The target is a DUF6817 domain-containing protein from Kyanoviridae.

Target sequence: MKSTNECIDYIYSMSSNIPHSNITLASHLFGTYSILKRMDAPEYVCLAGLFHSIYSTDEFNCELPVERETVKYYIGEMAEELVFLFCHFRSKDYTILKSENKDLMFINLANMIEHYSELKSDDLKEMIELYQCKLQSDV

Starting nanobody, numbered sequentially along the chain: QVQLQESGGGLVQPGGSLRLSCAASGSDLSIDGNGWYRQAPGKQRELVAAIIDEDEKLYADSVKGRFTISRDNAKNTVYLQMNSLKPEDTAVYYCTAIDELNNRRYWGQGTQVTVSS

Modelled complex:
Amino acid sequence: MKSTNECIDYIYSMSSNIPHSNITLASHLFGTYSILKRMDAPEYVCLAGLFHSIYSTDEFNCELPVERETVKYYIGEMAEELVFLFCHFRSKDYTILKSENKDLMFINLANMIEHYSELKSDDLKEMIELYQCKLQSDV
Amino acid sequence: QVQLQESGGGLVQPGGSLRLSCAASGSDLSIDGNGWYRQAPGKQRELVAAIIDEDEKLYADSVKGRFTISRDNAKNTVYLQMNSLKPEDTAVYYCTAIDELNNRRYWGQGTQVTVSS
Repeated sequence: MKSTNECIDYIYSMSSNIPHSNITLASHLFGTYSILKRMDAPEYVCLAGLFHSIYSTDEFNCELPVERETVKYYIGEMAEELVFLFCHFRSKDYTILKSENKDLMFINLANMIEHYSELKSDDLKEMIELYQCKLQSDV
Repeated sequence: QVQLQESGGGLVQPGGSLRLSCAASGSDLSIDGNGWYRQAPGKQRELVAAIIDEDEKLYADSVKGRFTISRDNAKNTVYLQMNSLKPEDTAVYYCTAIDELNNRRYWGQGTQVTVSS
């Protein structure tokens, strides 16, 4: 595994020129990481948040030819598996909410909070409330 | 297309009870989850309770132990049993339904609950 700073540098090198709403993809990914840190999430979850959109899917093409082995080298196998799984459930907010995978729920909660800071969508706010309520209830 | 109709609101004294109902109708009903939200005058709308699958229910901290959400699948109706009502529970209560397949959320028209002596 690389250091956290090396992981951040890698993300910026790969994604700082990619538009994402009113900011860059790199800014969104780092923002998601920062929110997870403030939530006191485990480091492997925070690193998965930092990388959560790095793979292209049928629904999202970031034009980054990134191999899974390269990502595993940076963040480790556990965090990389979360990134891979998250990319398959991207935009399925209610499906992630219903899952028993708390790590995915935390990543998507942080993702939505970062988006909300830029977009202020009412639908997004209410989905955030459902996630927050469920994650508090499971304690 | 889904339509939601709330009923059961009204005026009740502190410590009293009300049961809200939300009947869902429409063709091709595809409802993955249900919820109740409320909005008091001058406040933002807030979550009260939700059913996210058959066995999982969520409650806001302010209503835990006093309110119970339930669903009758045969009637396509969601209920909110509200016990030990307080003046702070005064609000318009809105029923919701989620259709994840079509990425849609439906809202009822709201029903007024007033807790006052």

All structures and outcomes described here come from computation, and none has been measured in an experiment.

The first round changes binder Leu58 to Phe in CDR2, where the leucine rests against target Lys134. The mutant should bind far less avidly than the starting design, which remains the incumbent. No reliable complex is predicted, perhaps because a rigid ring cannot fit where the leucine does.

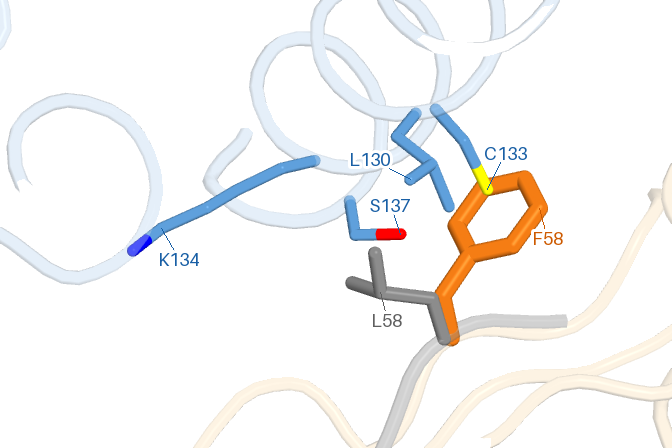
Leu58 to Phe, overlaid on the earlier pose, with the old side chain gray, the new one orange, and target Leu130, Cys133, Lys134 and Ser137 blue. Each close-up shows one of several predicted models, with close polar atoms joined by dashes; the text follows the consensus of the predictions, so the two can differ.

The next round evaluates Ile51 to Trp, at a binder CDR2 residue that only grazes target Tyr94. This binder is predicted to bind much more weakly than the incumbent, and it has no convincing placement on the target. With so little direct contact at stake, the bulky indole may instead disturb the nanobody's own packing.

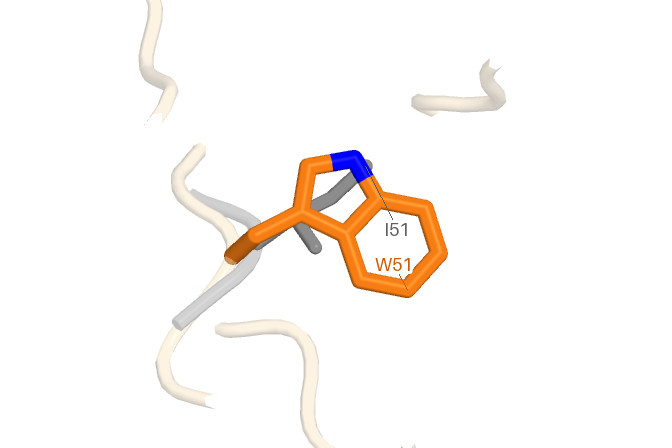
Ile51 to Trp, with no target residue near enough to draw.

Three binder substitutions follow together: Ile52 to Val and Leu58 to Ile in CDR2, and Ile98 to Tyr in CDR3. Ile52 lies against target Tyr94, Leu97 and Lys134, and its backbone hydrogen bonds to Tyr94. Leu58 touches target Lys134, and Ile98 touches Tyr94. Predicted binding drops sharply, leaving no dependable structure. These hydrophobic contacts may be sensitive to shape, but no single substitution can be blamed.

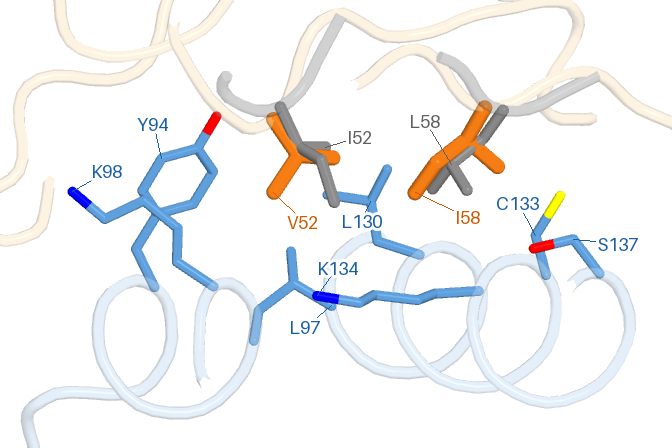
Ile52 to Val and Leu58 to Ile, among target residues including Tyr94, Leu97 and Lys134.

In CDR3, the next substitution is Glu100 to Asp. The binder's glutamate sits against target Tyr94 and Thr95, hydrogen bonding to both backbones and to the threonine side chain. Compared with the incumbent, the change produces tighter predicted binding and is carried forward. Aspartate keeps the Tyr94 packing and the bonds to Thr95, while giving up the Tyr94 backbone bond and the Thr95 packing. In this setting, a shorter side chain may cost less flexibility to hold in place.

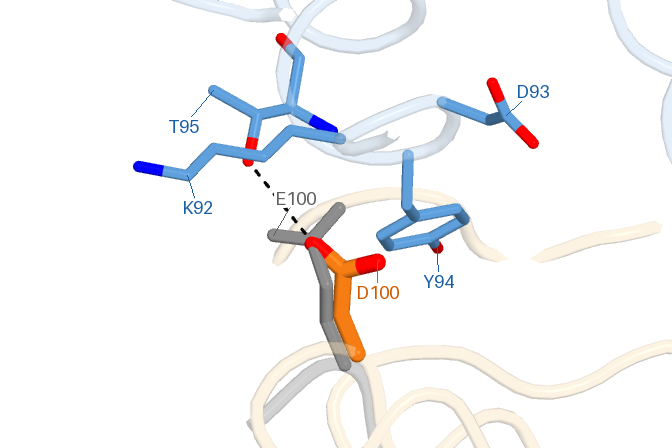
Glu100 to Asp, beside target Lys92, Asp93, Tyr94 and Thr95.

Another round combines Asp32 to Ile and Gly33 to Lys in CDR1 with Thr96 to Ala in CDR3. In the incumbent, Asp32 leans on target Tyr94, Gly33 just brushes it, and Thr96 hydrogen bonds to target Glu126. The modelled interface is plausibly far less stable, and no clear binding arrangement emerges. Alanine lacks threonine's hydroxyl, although the altered charge and bulk of CDR1 could matter as much.

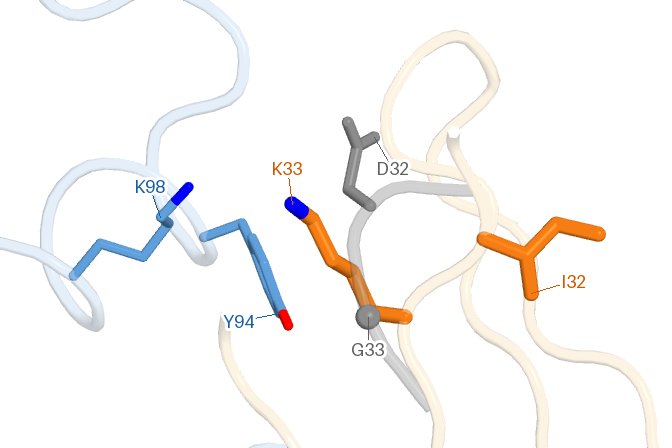
Gly33 to Lys and Asp32 to Ile, near target Tyr94 and Lys98.

Binder Ile51 to Phe comes next, at a residue whose backbone now hydrogen bonds to target Tyr94. With phenylalanine in place, the target is expected to be engaged far worse than by the incumbent. The variant cannot be placed with confidence. As with tryptophan, an aromatic ring here may distort the base of CDR2.

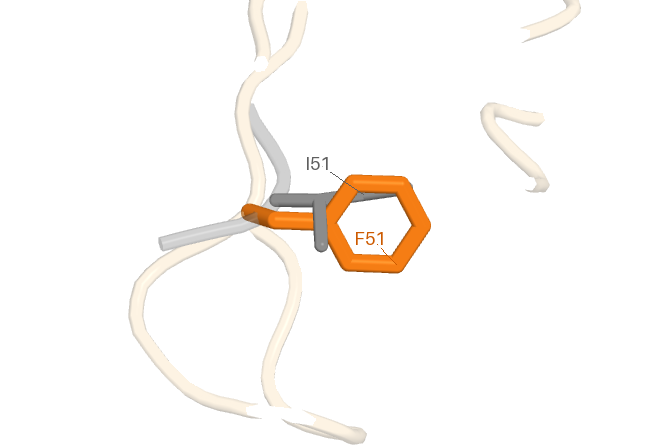
Ile51 to Phe, with no target residue within drawing range.

The following round makes Asp32 to Leu, Ile98 to Pro and Asp100 to Glu in the binder. All three old residues touch target Tyr94, and Asp100 also hydrogen bonds to target Thr95. The mutant should bind far less avidly than the incumbent, and it yields no trustworthy contacts. Proline may bend CDR3 unfavorably, or the loop may miss the nearby Asp32, but these effects are not separated.

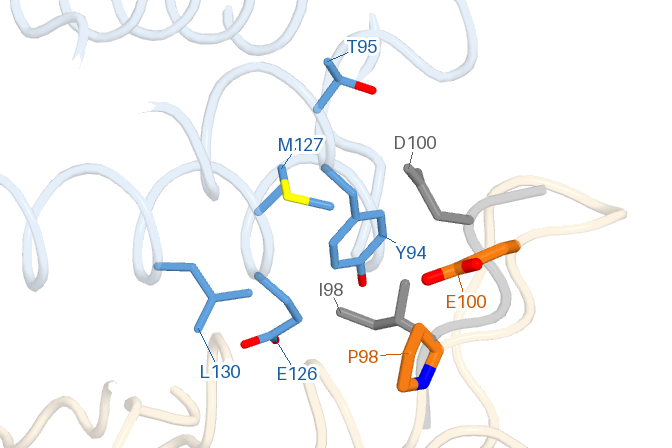
Asp100 to Glu and Ile98 to Pro, with target Tyr94, Thr95, Glu126, Met127 and Leu130.

Ile98 to Arg is then evaluated alone, replacing a CDR3 side chain that lies against target Tyr94. This binder is predicted to bind more weakly than the incumbent. Arginine still touches Tyr94 and also reaches target Met127, so added contact is no guarantee of improvement. The likely cost is putting a charge in largely nonpolar surroundings.

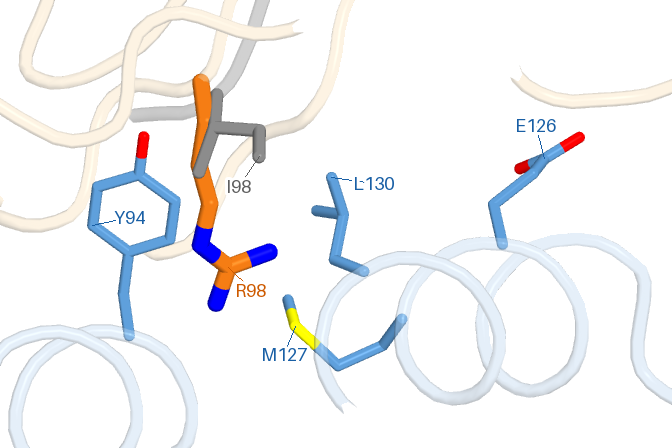
Ile98 to Arg, amid target Tyr94, Glu126, Met127 and Leu130.

The next round spans all three binder loops with Asp32 to Gln, Glu56 to Ser and Thr96 to Ser. Asp32 contacts target Tyr94, Glu56 lies along target Lys134 and forms a salt bridge with it, and Thr96 hydrogen bonds to target Glu126. Computed binding drops steeply, and the nanobody's position becomes uncertain. Serine cannot supply the charge for that salt bridge, which is one possible cause among the three changes.

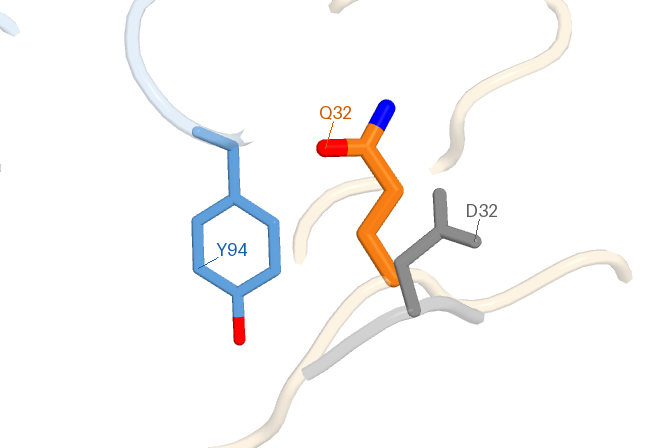
Asp32 to Gln, overlaid on the earlier pose beside target Tyr94.

Binder Ala50 to Leu alters a CDR2 residue in faint contact with target Leu130. Compared with the incumbent, it produces much looser predicted binding, with no credible bound structure. A light contact need not mean an empty pocket, and there may be room here for little more than a methyl group.

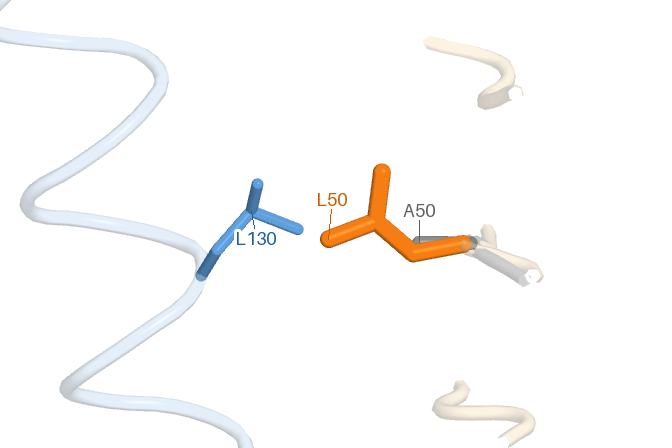
Ala50 to Leu, overlaid on the earlier pose beside target Leu130.

Asp55 to Asn in CDR2 then joins Asp100 to Glu and Arg105 to Ile in CDR3. Binder Asp55 has no lasting target contact, while Asp100 engages target Tyr94 and Thr95. Arg105, originally paired with target Glu126, now rests against target Asp123. The modelled interface is plausibly about as stable as before, so the incumbent stays.

Asn55 makes no lasting contact either. Glu100 retains the Thr95 bonds and adds a salt bridge to target Lys98, but Ile105 only skims target Asp123, Glu126 and Met127, and binder Tyr37 loses its hydrogen bond to the Glu126 backbone. Gains and losses may cancel.

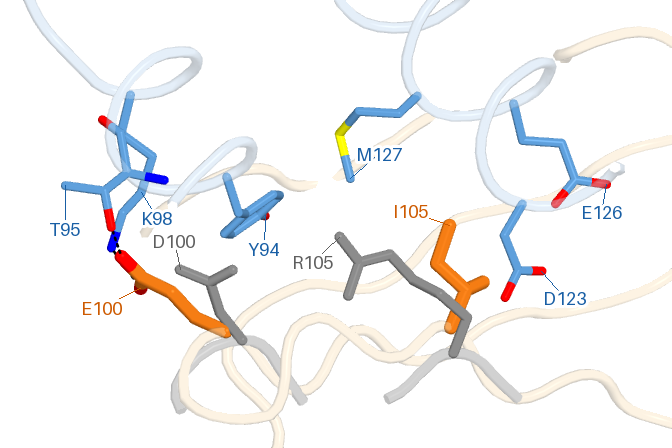
Asp100 to Glu and Arg105 to Ile, with target Tyr94, Thr95, Lys98, Asp123, Glu126 and Met127.

Binder Leu58 to Ile is now tried by itself, with the leucine nestled against target Cys133 and Lys134. With isoleucine in place, the target is predicted to be engaged far worse than by the incumbent, and no well-defined complex results. The two residues are isomers, so this outcome, alongside that for phenylalanine, suggests that the site depends on leucine's shape as well as its hydrophobicity.

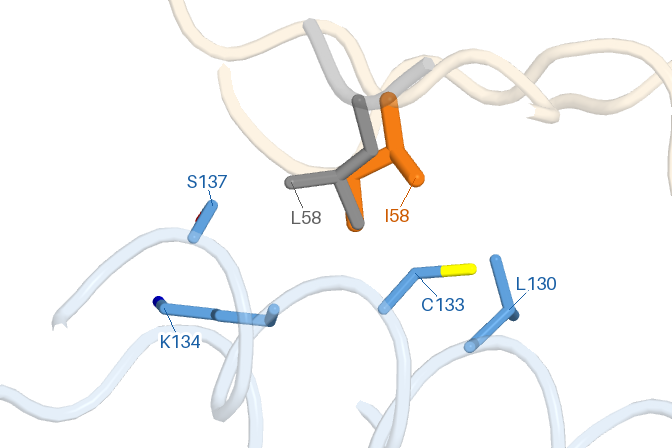
Leu58 to Ile, facing target Leu130, Cys133, Lys134 and Ser137.

The next substitution is Arg105 to Trp, at the CDR3 residue that leans on target Asp123. The mutant should bind more avidly than the incumbent, and it takes that role. Tryptophan spreads across Asp123, Glu126, Met127 and Leu130 on a target helix. The binder's framework also gains hydrogen bonds, from the Leu47 backbone to target Glu129 and from Trp107 to target Asp123. The broad indole probably covers this helical face more fully than arginine or isoleucine can.

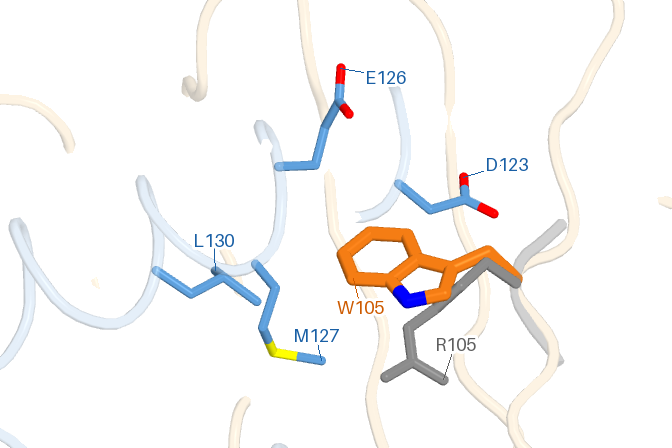
Arg105 to Trp, alongside target Asp123, Glu126, Met127 and Leu130.

A further round evaluates Gly33 to Met in CDR1 with Asp100 to Glu and Leu101 to Glu in CDR3. Binder Gly33 scarcely reaches target Tyr94, Asp100 touches Tyr94 and hydrogen bonds to target Thr95, and Leu101 has no persistent target contact. This binder is predicted to bind more strongly and becomes the incumbent.

Met33 settles against target Tyr94, Leu97 and Lys98. Glu100 trades the Thr95 bonds for a salt bridge to Lys98, while Glu101 finds no steady partner on the target. Binder Asn103 and Trp105 gain hydrogen bonds to Tyr94, and Leu58 reaches target Leu130. In exchange, Tyr94 loses its contact with binder Asp32 and its bonds to the Ile51 and Ile52 backbones. Methionine may fill space that glycine leaves empty, but the credit belongs to the combination.

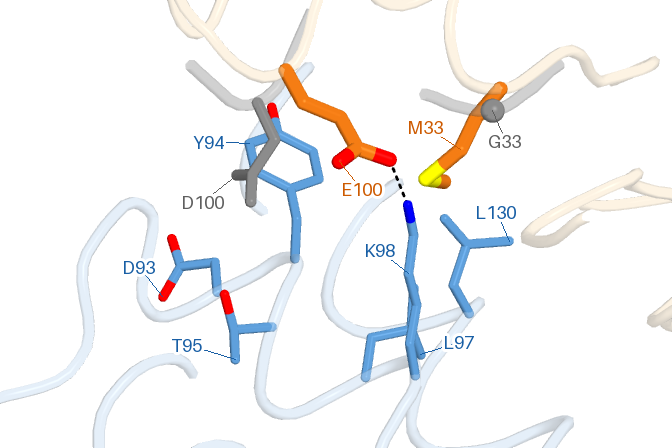
Asp100 to Glu and Gly33 to Met, among target residues including Tyr94, Thr95, Leu97 and Lys98.

Binder Glu56 to Tyr changes the CDR2 residue that both touches target Lys134 and pairs with its charge. Predicted binding drops far below the incumbent's, and the bound arrangement is unresolved. Losing the salt bridge is the likely reason, consistent with the earlier round that included serine here.

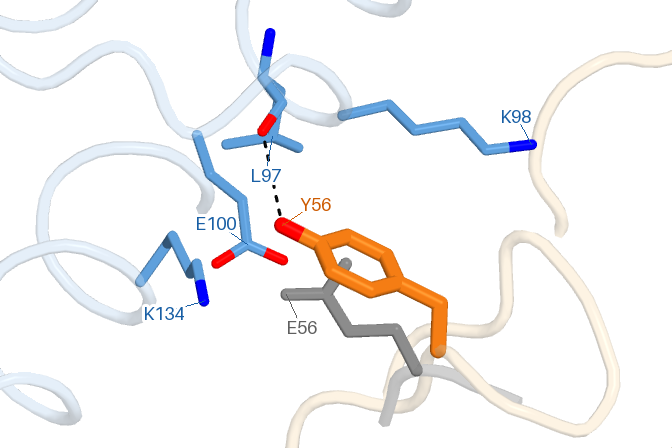
Glu56 to Tyr, near the target's Leu97, Lys98, Glu100 and Lys134.

The best design overall carries Gly33 to Met, Leu101 to Glu and Arg105 to Trp, with position 100 back at its original glutamate. Its interface is confidently modelled, and it is predicted to bind far better than the starting nanobody.

Final sequence: QVQLQESGGGLVQPGGSLRLSCAASGSDLSIDMNGWYRQAPGKQRELVAAIIDEDEKLYADSVKGRFTISRDNAKNTVYLQMNSLKPEDTAVYYCTAIDEENNRWYWGQGTQVTVSS

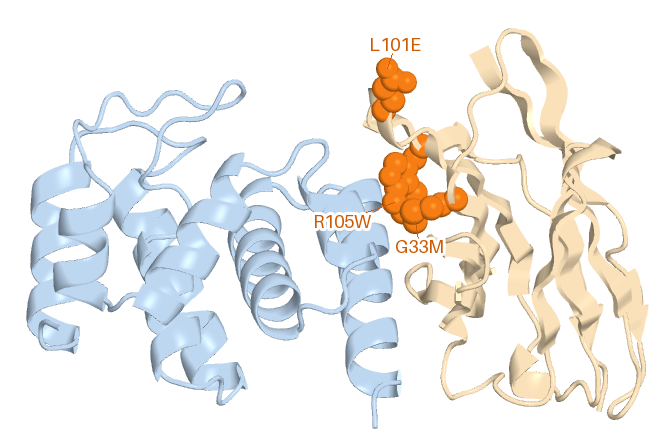
The whole final complex, with the target pale blue, the binder pale orange, and side chains that differ from the start as orange spheres.

The predictions favor a binder that covers two helical patches of the target, one around Tyr94, Leu97 and Lys98 and the other from Asp123 to Lys134. At the first, they favor nonpolar packing from binder Met33, Ile52 and Ile98, with an acidic residue at 100 whose preferred length seems to depend on its neighbors. At the second, they favor a broad aromatic at binder position 105, leucine at 58, and glutamate at 56 opposite target Lys134. Framework residues Tyr37, Gln44, Arg45, Leu47 and Trp107 extend that contact.

They disfavor extra bulk at binder position 50, aromatics at 51, a reshaped side chain at 58, loss of the charge at 56, and arginine at 98. Replacing binder Asp32, Ile52 or Thr96 also calls for caution, although those substitutions appear only in combinations, so their individual effects are unknown.